A nanobody against an integron gene cassette protein

An aspartate sits among alanines on a helical face of a bacterial integron gene cassette protein, a negative charge surrounded by some of the smallest side chains available. That protein is the target here, and the binder is a nanobody, or single antibody domain. All structures are models, and every verdict on binding is a prediction drawn from them rather than a measurement.

Target sequence: MNGMNSLEQEALQQLGRTLLHIRMLARGPVTAETGQVIHDLADALHNVPGAIVGTDPSKDELLRAALSDAAGVYQKAGIAGGRA

Starting nanobody: QVQLVESGGGSVQAGGSLRLSCAASGSISDFDRVGWFRQAPGKEREGVAALRVRYGVTYYANSVKGRFTVSLDNAKNTVYLQMNSLKPEDTALYYCAAVKKRGPYYLRPDQYDYWGQGTQVTVSA

Computed backbone of the complex, before any changes:
């Protein structure tokens, strides 16, 4: 049996929270700014599932980069990120 | 083959401002991160400011937060470091650096593959 480590769990949890945030943003007024935030969050995290199930030896660095990118996008946009 | 060339260094009195430029010979959009590093005589090279190219997200050393701003002009293929409220301890040789591989560390010199030759900044009391 091959369980996920804590980094993998964190990355999947962040992906889940971010999908909810994207859904919320998409329900509101459509602006260039909200469209860019939606794009950037999706782009930062889109490869998380593939990294977890794949065999790339740099998986941990890729997951850490994805989490860091999402956090940066939240901060730049002024949105309470991953834990809110 | 990518080359990075810094410019804009010089001498200034404390409290003054300078803007450094880092021109890239290749497309800067191919990089994951671009950063500014500095090395004072007798000290190790340290990270100053960095930028995640794809998202425009910026990171700063605590010693420069609020005083320095890193930015990118994609059309000119150039990264800038605006340095305000300069202090004598900012005196150093400033380097531009870049890396193509995605990674989580912004201010660590060992994470960067491409380096400029450096431009001197001297801040007098």

Residues are numbered sequentially along each chain, without an antibody numbering scheme. The aspartate is the target's Asp69. In the starting model, the nanobody's Arg52 and Arg102 form salt bridges with it and Tyr55 lies against it, while Arg54 pairs with the target's Asp43. Binder positions 52 to 57 belong to the CDR2 loop, and 101 to 111 to CDR3. Each trial makes one swap in the nanobody and is compared with the working design, the best so far, which changes only when a swap outperforms it.

The first trial is Gly56→Pro, and predicted binding is weaker. The glycine only grazes the target's Lys76, yet with proline the model cannot place the nanobody reliably. Proline restricts the backbone and removes its amide hydrogen, so it may distort the loop that presents the neighbouring Tyr55.

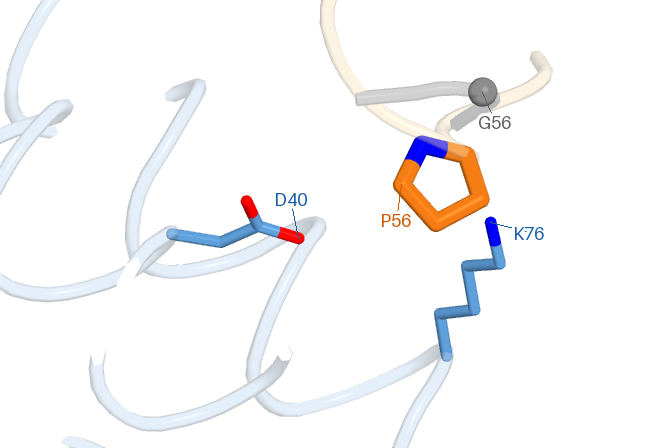
Gly56→Pro laid onto the earlier pose near target Asp40 and Lys76, with the old side chain gray, the new one orange and target residues blue. In every panel, a dashed line is a polar contact in that particular model; the discussion ignores those that don't recur across predictions.

Arg102→Ala underperforms in silico. The arginine lies across the target's Ala65 and Ala66, hydrogen-bonds to the backbone of Ala44 and forms a salt bridge with Asp69. A methyl group has neither the reach nor the charge for this, which probably explains why no dependable pose emerges.

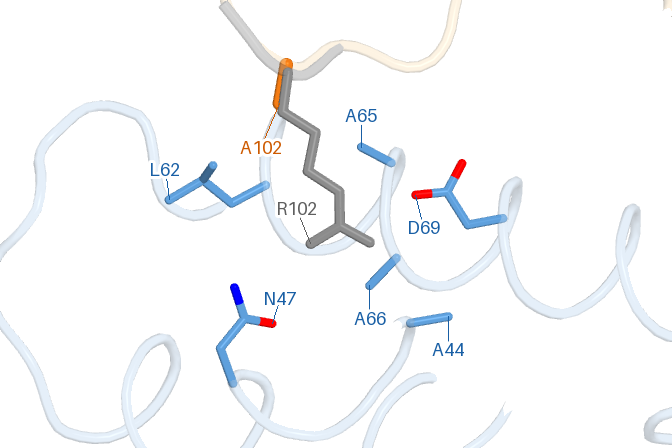
Arg102→Ala laid onto the earlier pose, with target Ala44, Ala65, Ala66 and Asp69.

With Tyr55→Gln, predicted binding is much weaker. The tyrosine rests against the target's Asp40, Ala44, Asp69 and Val73 and hydrogen-bonds to Asp43 and the Ala44 backbone, while its own backbone bonds to Lys76. The variant's placement is uncertain. Glutamine can form hydrogen bonds too, so the loss suggests that the site needs the broad, rigid ring that holds tyrosine's hydroxyl in position.

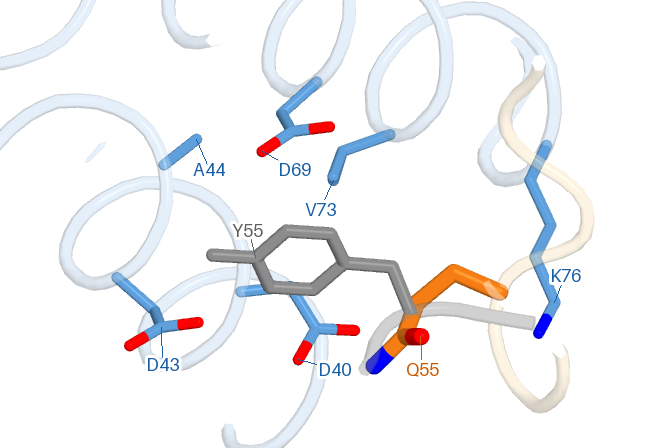
Tyr55→Gln among target Asp40, Asp43, Ala44, Asp69, Val73 and Lys76.

Tyr105→Asn leaves predicted binding about the same, and the tyrosine stays. It merely brushes the target's Glu61 and Arg64, and asparagine makes no lasting contact. Unlike Tyr55, this aromatic residue seems to contribute little to the interface.

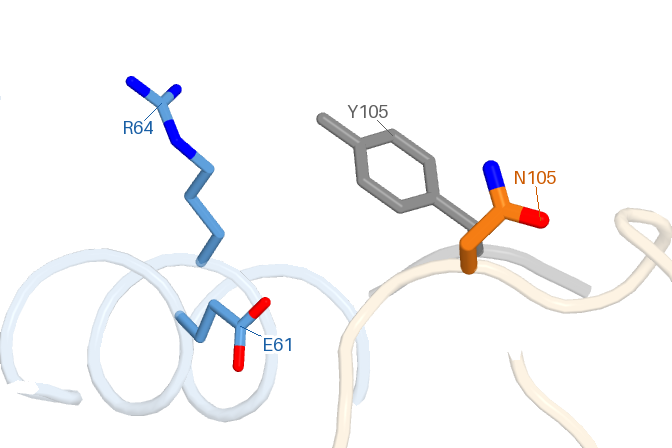
Tyr105→Asn beside target Glu61 and Arg64.

Gln111→Asn performs on a par with the working design in silico and is not adopted. Neither side chain touches the target consistently, so shortening the amide by a methylene has little to act on.

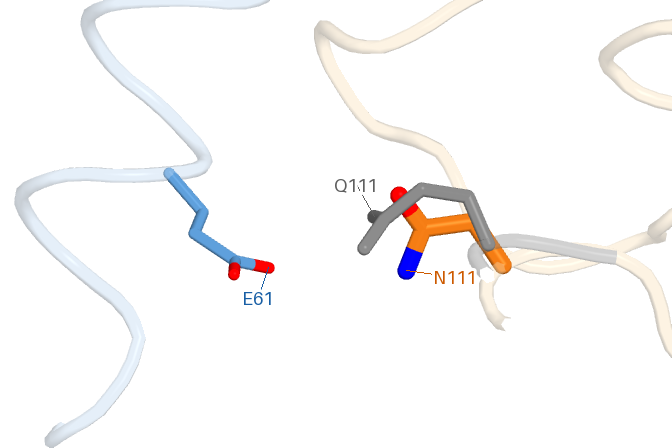
Gln111→Asn, shown with target Glu61.

Pro104→Tyr gives a poorer predicted binder. The compact proline ring sits against the target's Arg64 and Ala65, whereas the tyrosine variant finds no trustworthy pose. The larger ring may crowd the helix, or CDR3 may miss the backbone restraint that proline supplies.

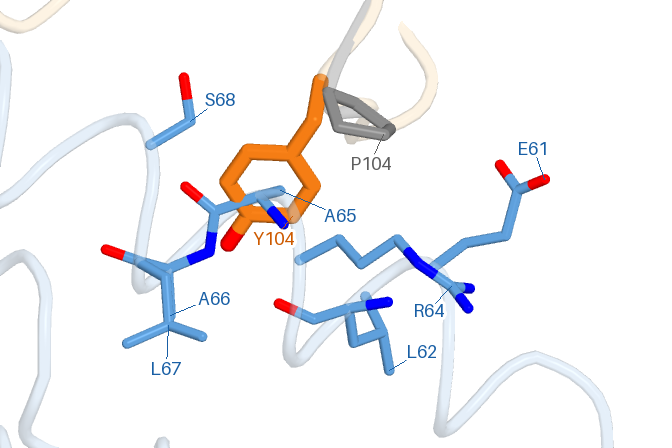
Pro104→Tyr laid onto the earlier pose, along the target stretch from Glu61 to Ser68.

After Tyr106→His, predicted binding is stronger, and the variant becomes the working design. The tyrosine's hydrogen bond to the target's Ser68 is lost, and histidine only skims that residue. Elsewhere, the binder's Tyr55 now presses against Asp43 and its Lys101 gains a salt bridge with Glu61. The local contacts do not explain the gain, though a smaller ring may let the loops settle more favourably.

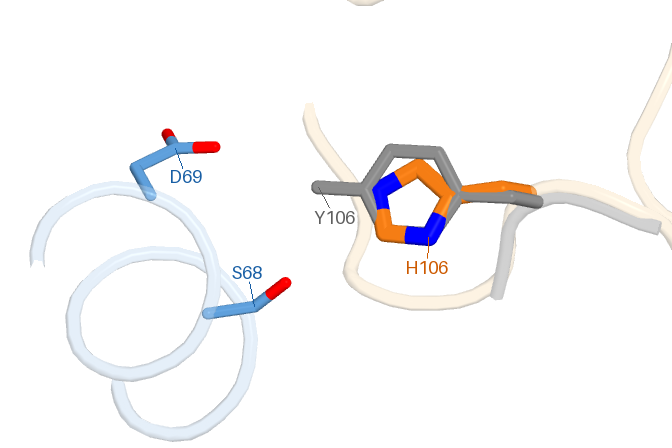
Tyr106→His near target Ser68 and Asp69.

Val57→Leu outperforms the working design in silico and is carried forward with His106. Valine touches the target's Gly72, and the longer leucine reaches Lys76 as well. Glycine leaves an open patch on a helix and lysine has a hydrocarbon stem, so an aliphatic side chain plausibly suits both. Meanwhile the binder's Lys101 trades its salt bridge with Glu61 for a hydrogen bond to Ser58 in a target loop, and Arg52 lies less closely against Asp69 while keeping its salt bridge.

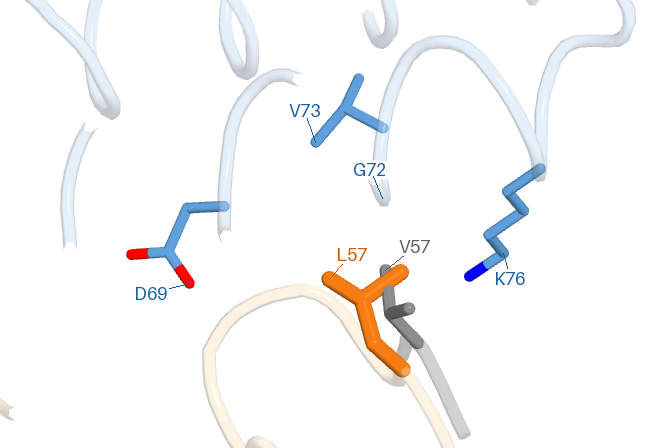
Val57→Leu with target Asp69, Gly72, Val73 and Lys76.

Arg102→Tyr makes a far poorer predicted binder. The new tyrosine contacts the target's Asp43, Ala44 and Asp69, but offers Asp69 a neutral hydrogen bond in place of a salt bridge, and the pose shifts. The binder's Arg54 leaves Asp43 for Asp40 and Gln36, and Tyr55 exchanges its hydrogen bonds to Asp43 and the Ala44 backbone for one to Asp40. The new contacts evidently do not make up for the arrangement that arginine supports.

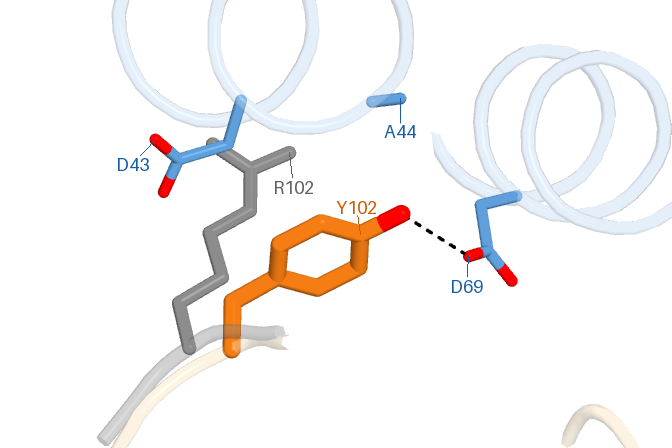
Arg102→Tyr with target Asp43, Ala44 and Asp69, the old binder laid onto the new pose.

For Arg102→Met, predicted binding is much weaker, and the model settles on no reliable complex. Methionine resembles arginine's long, flexible stem but cannot pair with the target's Asp69 or donate a hydrogen bond to the Ala44 backbone. A long nonpolar chain alone appears insufficient.

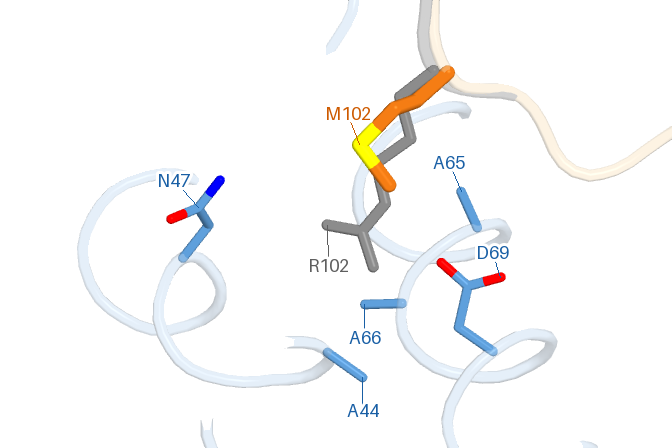
Arg102→Met laid onto the earlier pose, with target Ala44, Ala65, Ala66 and Asp69.

Arg102→Ala, now tried alongside His106 and Leu57, underperforms by a wide margin in silico. Once more the pose is uncertain without arginine's links to the target's Ala44 and Asp69. The swaps adopted elsewhere do not seem to have relieved the dependence on this side chain.

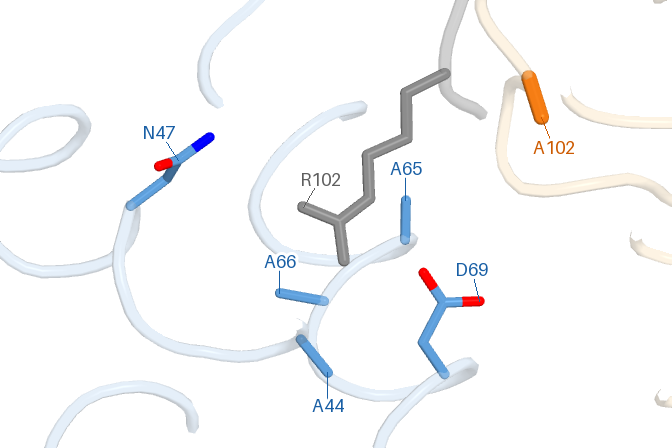
Arg102→Ala laid onto the earlier pose, near target Ala44, Asn47 and Asp69.

Arg102→Ser also leaves predicted binding far weaker, with no convincing placement. Serine can donate a hydrogen bond, but it is uncharged and presumably too short to span the target's Ala44 and Asp69 as arginine does.

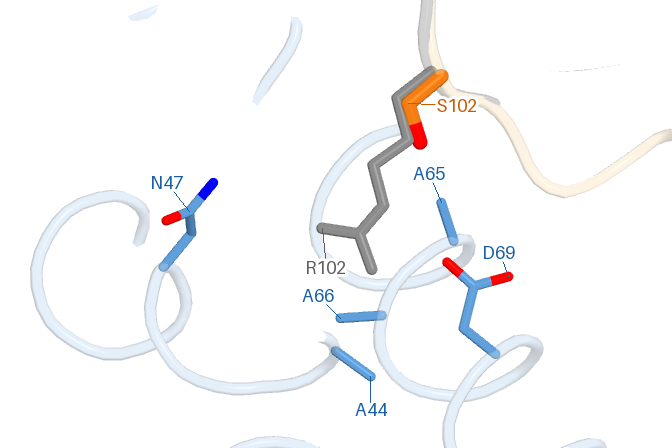
Arg102→Ser laid onto the earlier pose, with target Ala44, Ala65, Ala66 and Asp69.

With Arg102→His, the nanobody is a much poorer predicted binder. Of arginine's partners on the target, histidine keeps only Ala65, and the binder's Lys101 loses its bond to Ser58. Histidine is shorter and mostly uncharged at neutral pH. Taken together, the replacements suggest that this position needs reach, positive charge and hydrogen-bond donors in one side chain.

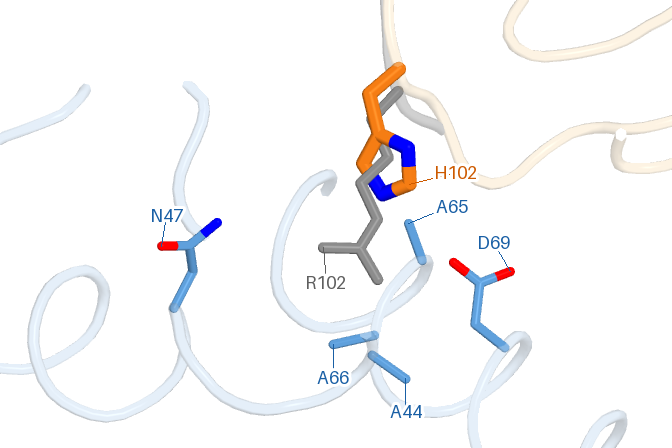
Arg102→His beside target Ala44, Ala65, Ala66 and Asp69.

Leu57→Phe underperforms heavily in silico. Phenylalanine keeps leucine's contacts with the target's Gly72 and Lys76 and extends to Asp69 and Val73, but the binder's Tyr55 loses its contact with Val73. The ring seems to intrude on surface that Tyr55 already uses, so touching more of the target is no advantage here.

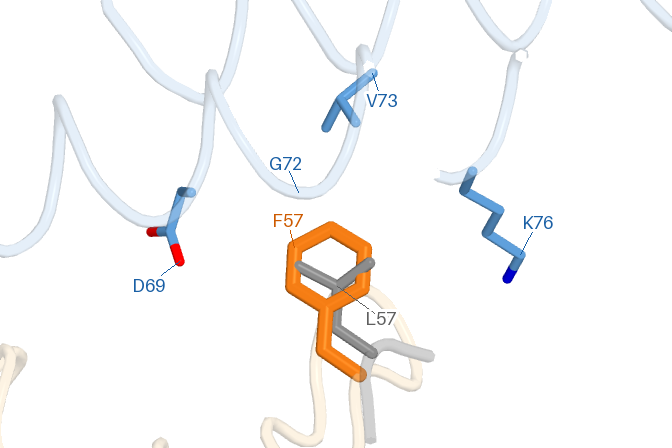
Leu57→Phe against target Asp69, Gly72, Val73 and Lys76.

Tyr105→Asn, repeated in the current working design, again makes little difference to predicted binding, and tyrosine is retained. Its glancing contact with the target's Arg64 disappears and asparagine adds nothing steady, as befits a position at the edge of the interface.

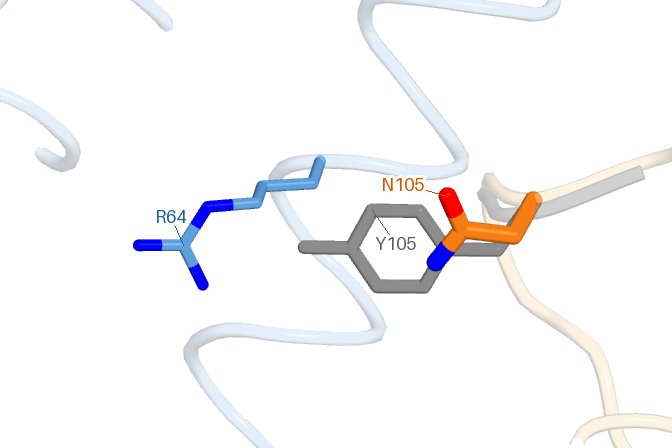
Tyr105→Asn next to target Arg64.

Leu57→Thr yields weaker predicted binding. Threonine still touches the target's Gly72 and Lys76, but the binder's Lys101 lets go of Ser58 and its Arg102 loses contact with Ala66. A shorter, more polar side chain may cover the patch less well and let the nanobody sit slightly differently. Valine, threonine and phenylalanine all trail leucine, which points to a preference for intermediate size and nonpolar character.

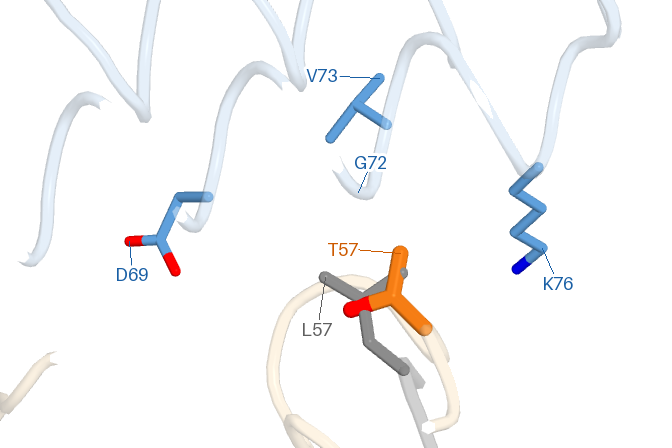
Leu57→Thr with target Asp69, Gly72, Val73 and Lys76.

Gly103→Val produces a far poorer predicted binder. Glycine makes only faint contact with the target's Ala65, yet the valine variant cannot be positioned with confidence. Between the binder's Arg102 and Pro104, the loop may need a backbone shape that glycine adopts easily, or may simply have no room for a branched side chain.

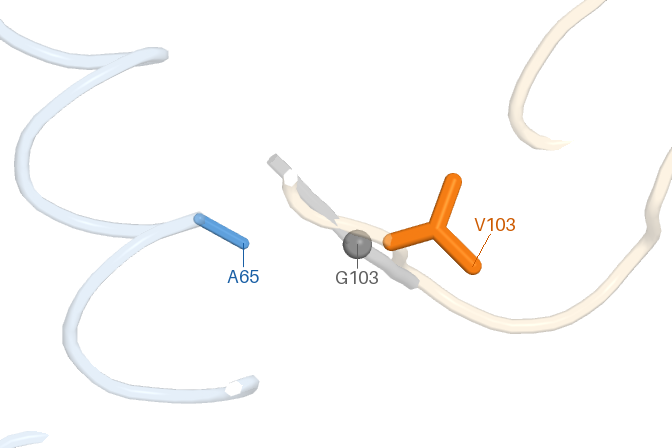
Gly103→Val beside target Ala65.

Arg52→Lys gives stronger predicted binding and joins the working design. Lysine preserves the salt bridge with the target's Asp69 and also lies closely against that residue, which arginine had ceased to do. Its smaller charged tip may fit more easily at an aspartate shared with the binder's Tyr55 and Arg102.

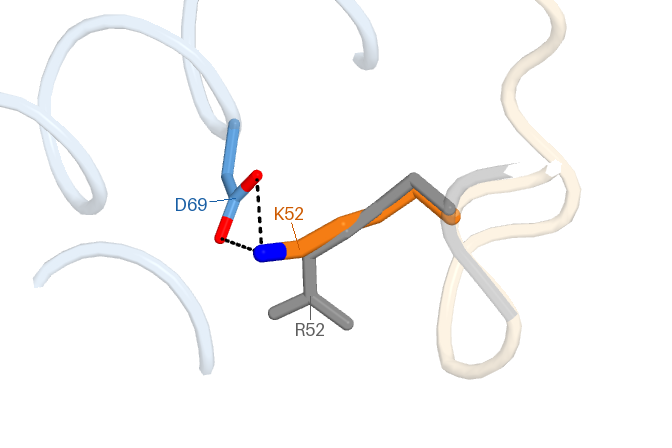
Arg52→Lys at target Asp69.

The best design overall is Arg52→Lys/Val57→Leu/Tyr106→His. It is a far better predicted binder than the starting nanobody, and its interface is modelled with confidence.

Final nanobody: QVQLVESGGGSVQAGGSLRLSCAASGSISDFDRVGWFRQAPGKEREGVAALKVRYGLTYYANSVKGRFTVSLDNAKNTVYLQMNSLKPEDTALYYCAAVKKRGPYHLRPDQYDYWGQGTQVTVSA

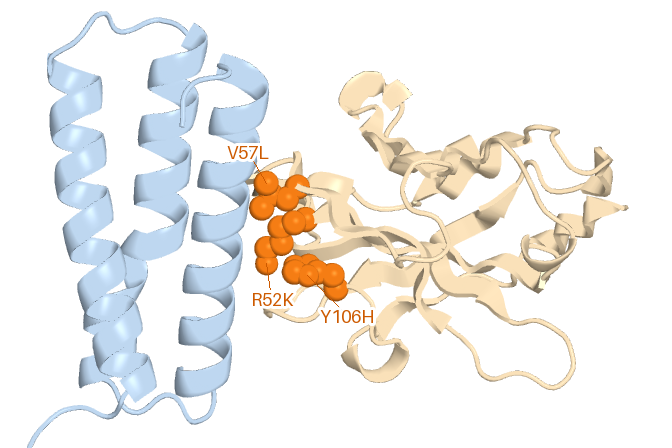
The whole final complex, with the target pale blue, the binder pale orange and the side chains that differ from the start as orange spheres.

Against this target, the predictions favor positive charges on the aspartates and closely fitted side chains on the helical surface around them. The binder's Arg102 and Tyr55 appear to carry the interface. Arginine joins the target's Asp69 to the Ala44 backbone while covering Ala65 and Ala66, and tyrosine spreads from Asp40 to Val73 with hydrogen bonds to hold it. At binder position 52, lysine is preferred to arginine as a partner for Asp69. Arg54 pairs with the target's Asp43 and Lys101 bonds to Ser58, although neither is tested by a swap.

Around this core, the predictions favor a medium aliphatic side chain at binder position 57, over the target's Gly72 and Lys76, and histidine rather than tyrosine at 106. Positions 105 and 111 appear indifferent to the swaps tried. The changes to avoid are neutral residues at 102, loss of the ring at 55, a bulky aromatic or small polar residue at 57, and stiffer or larger replacements for Gly56, Gly103 and Pro104, which probably shape the loops that present the main contacts.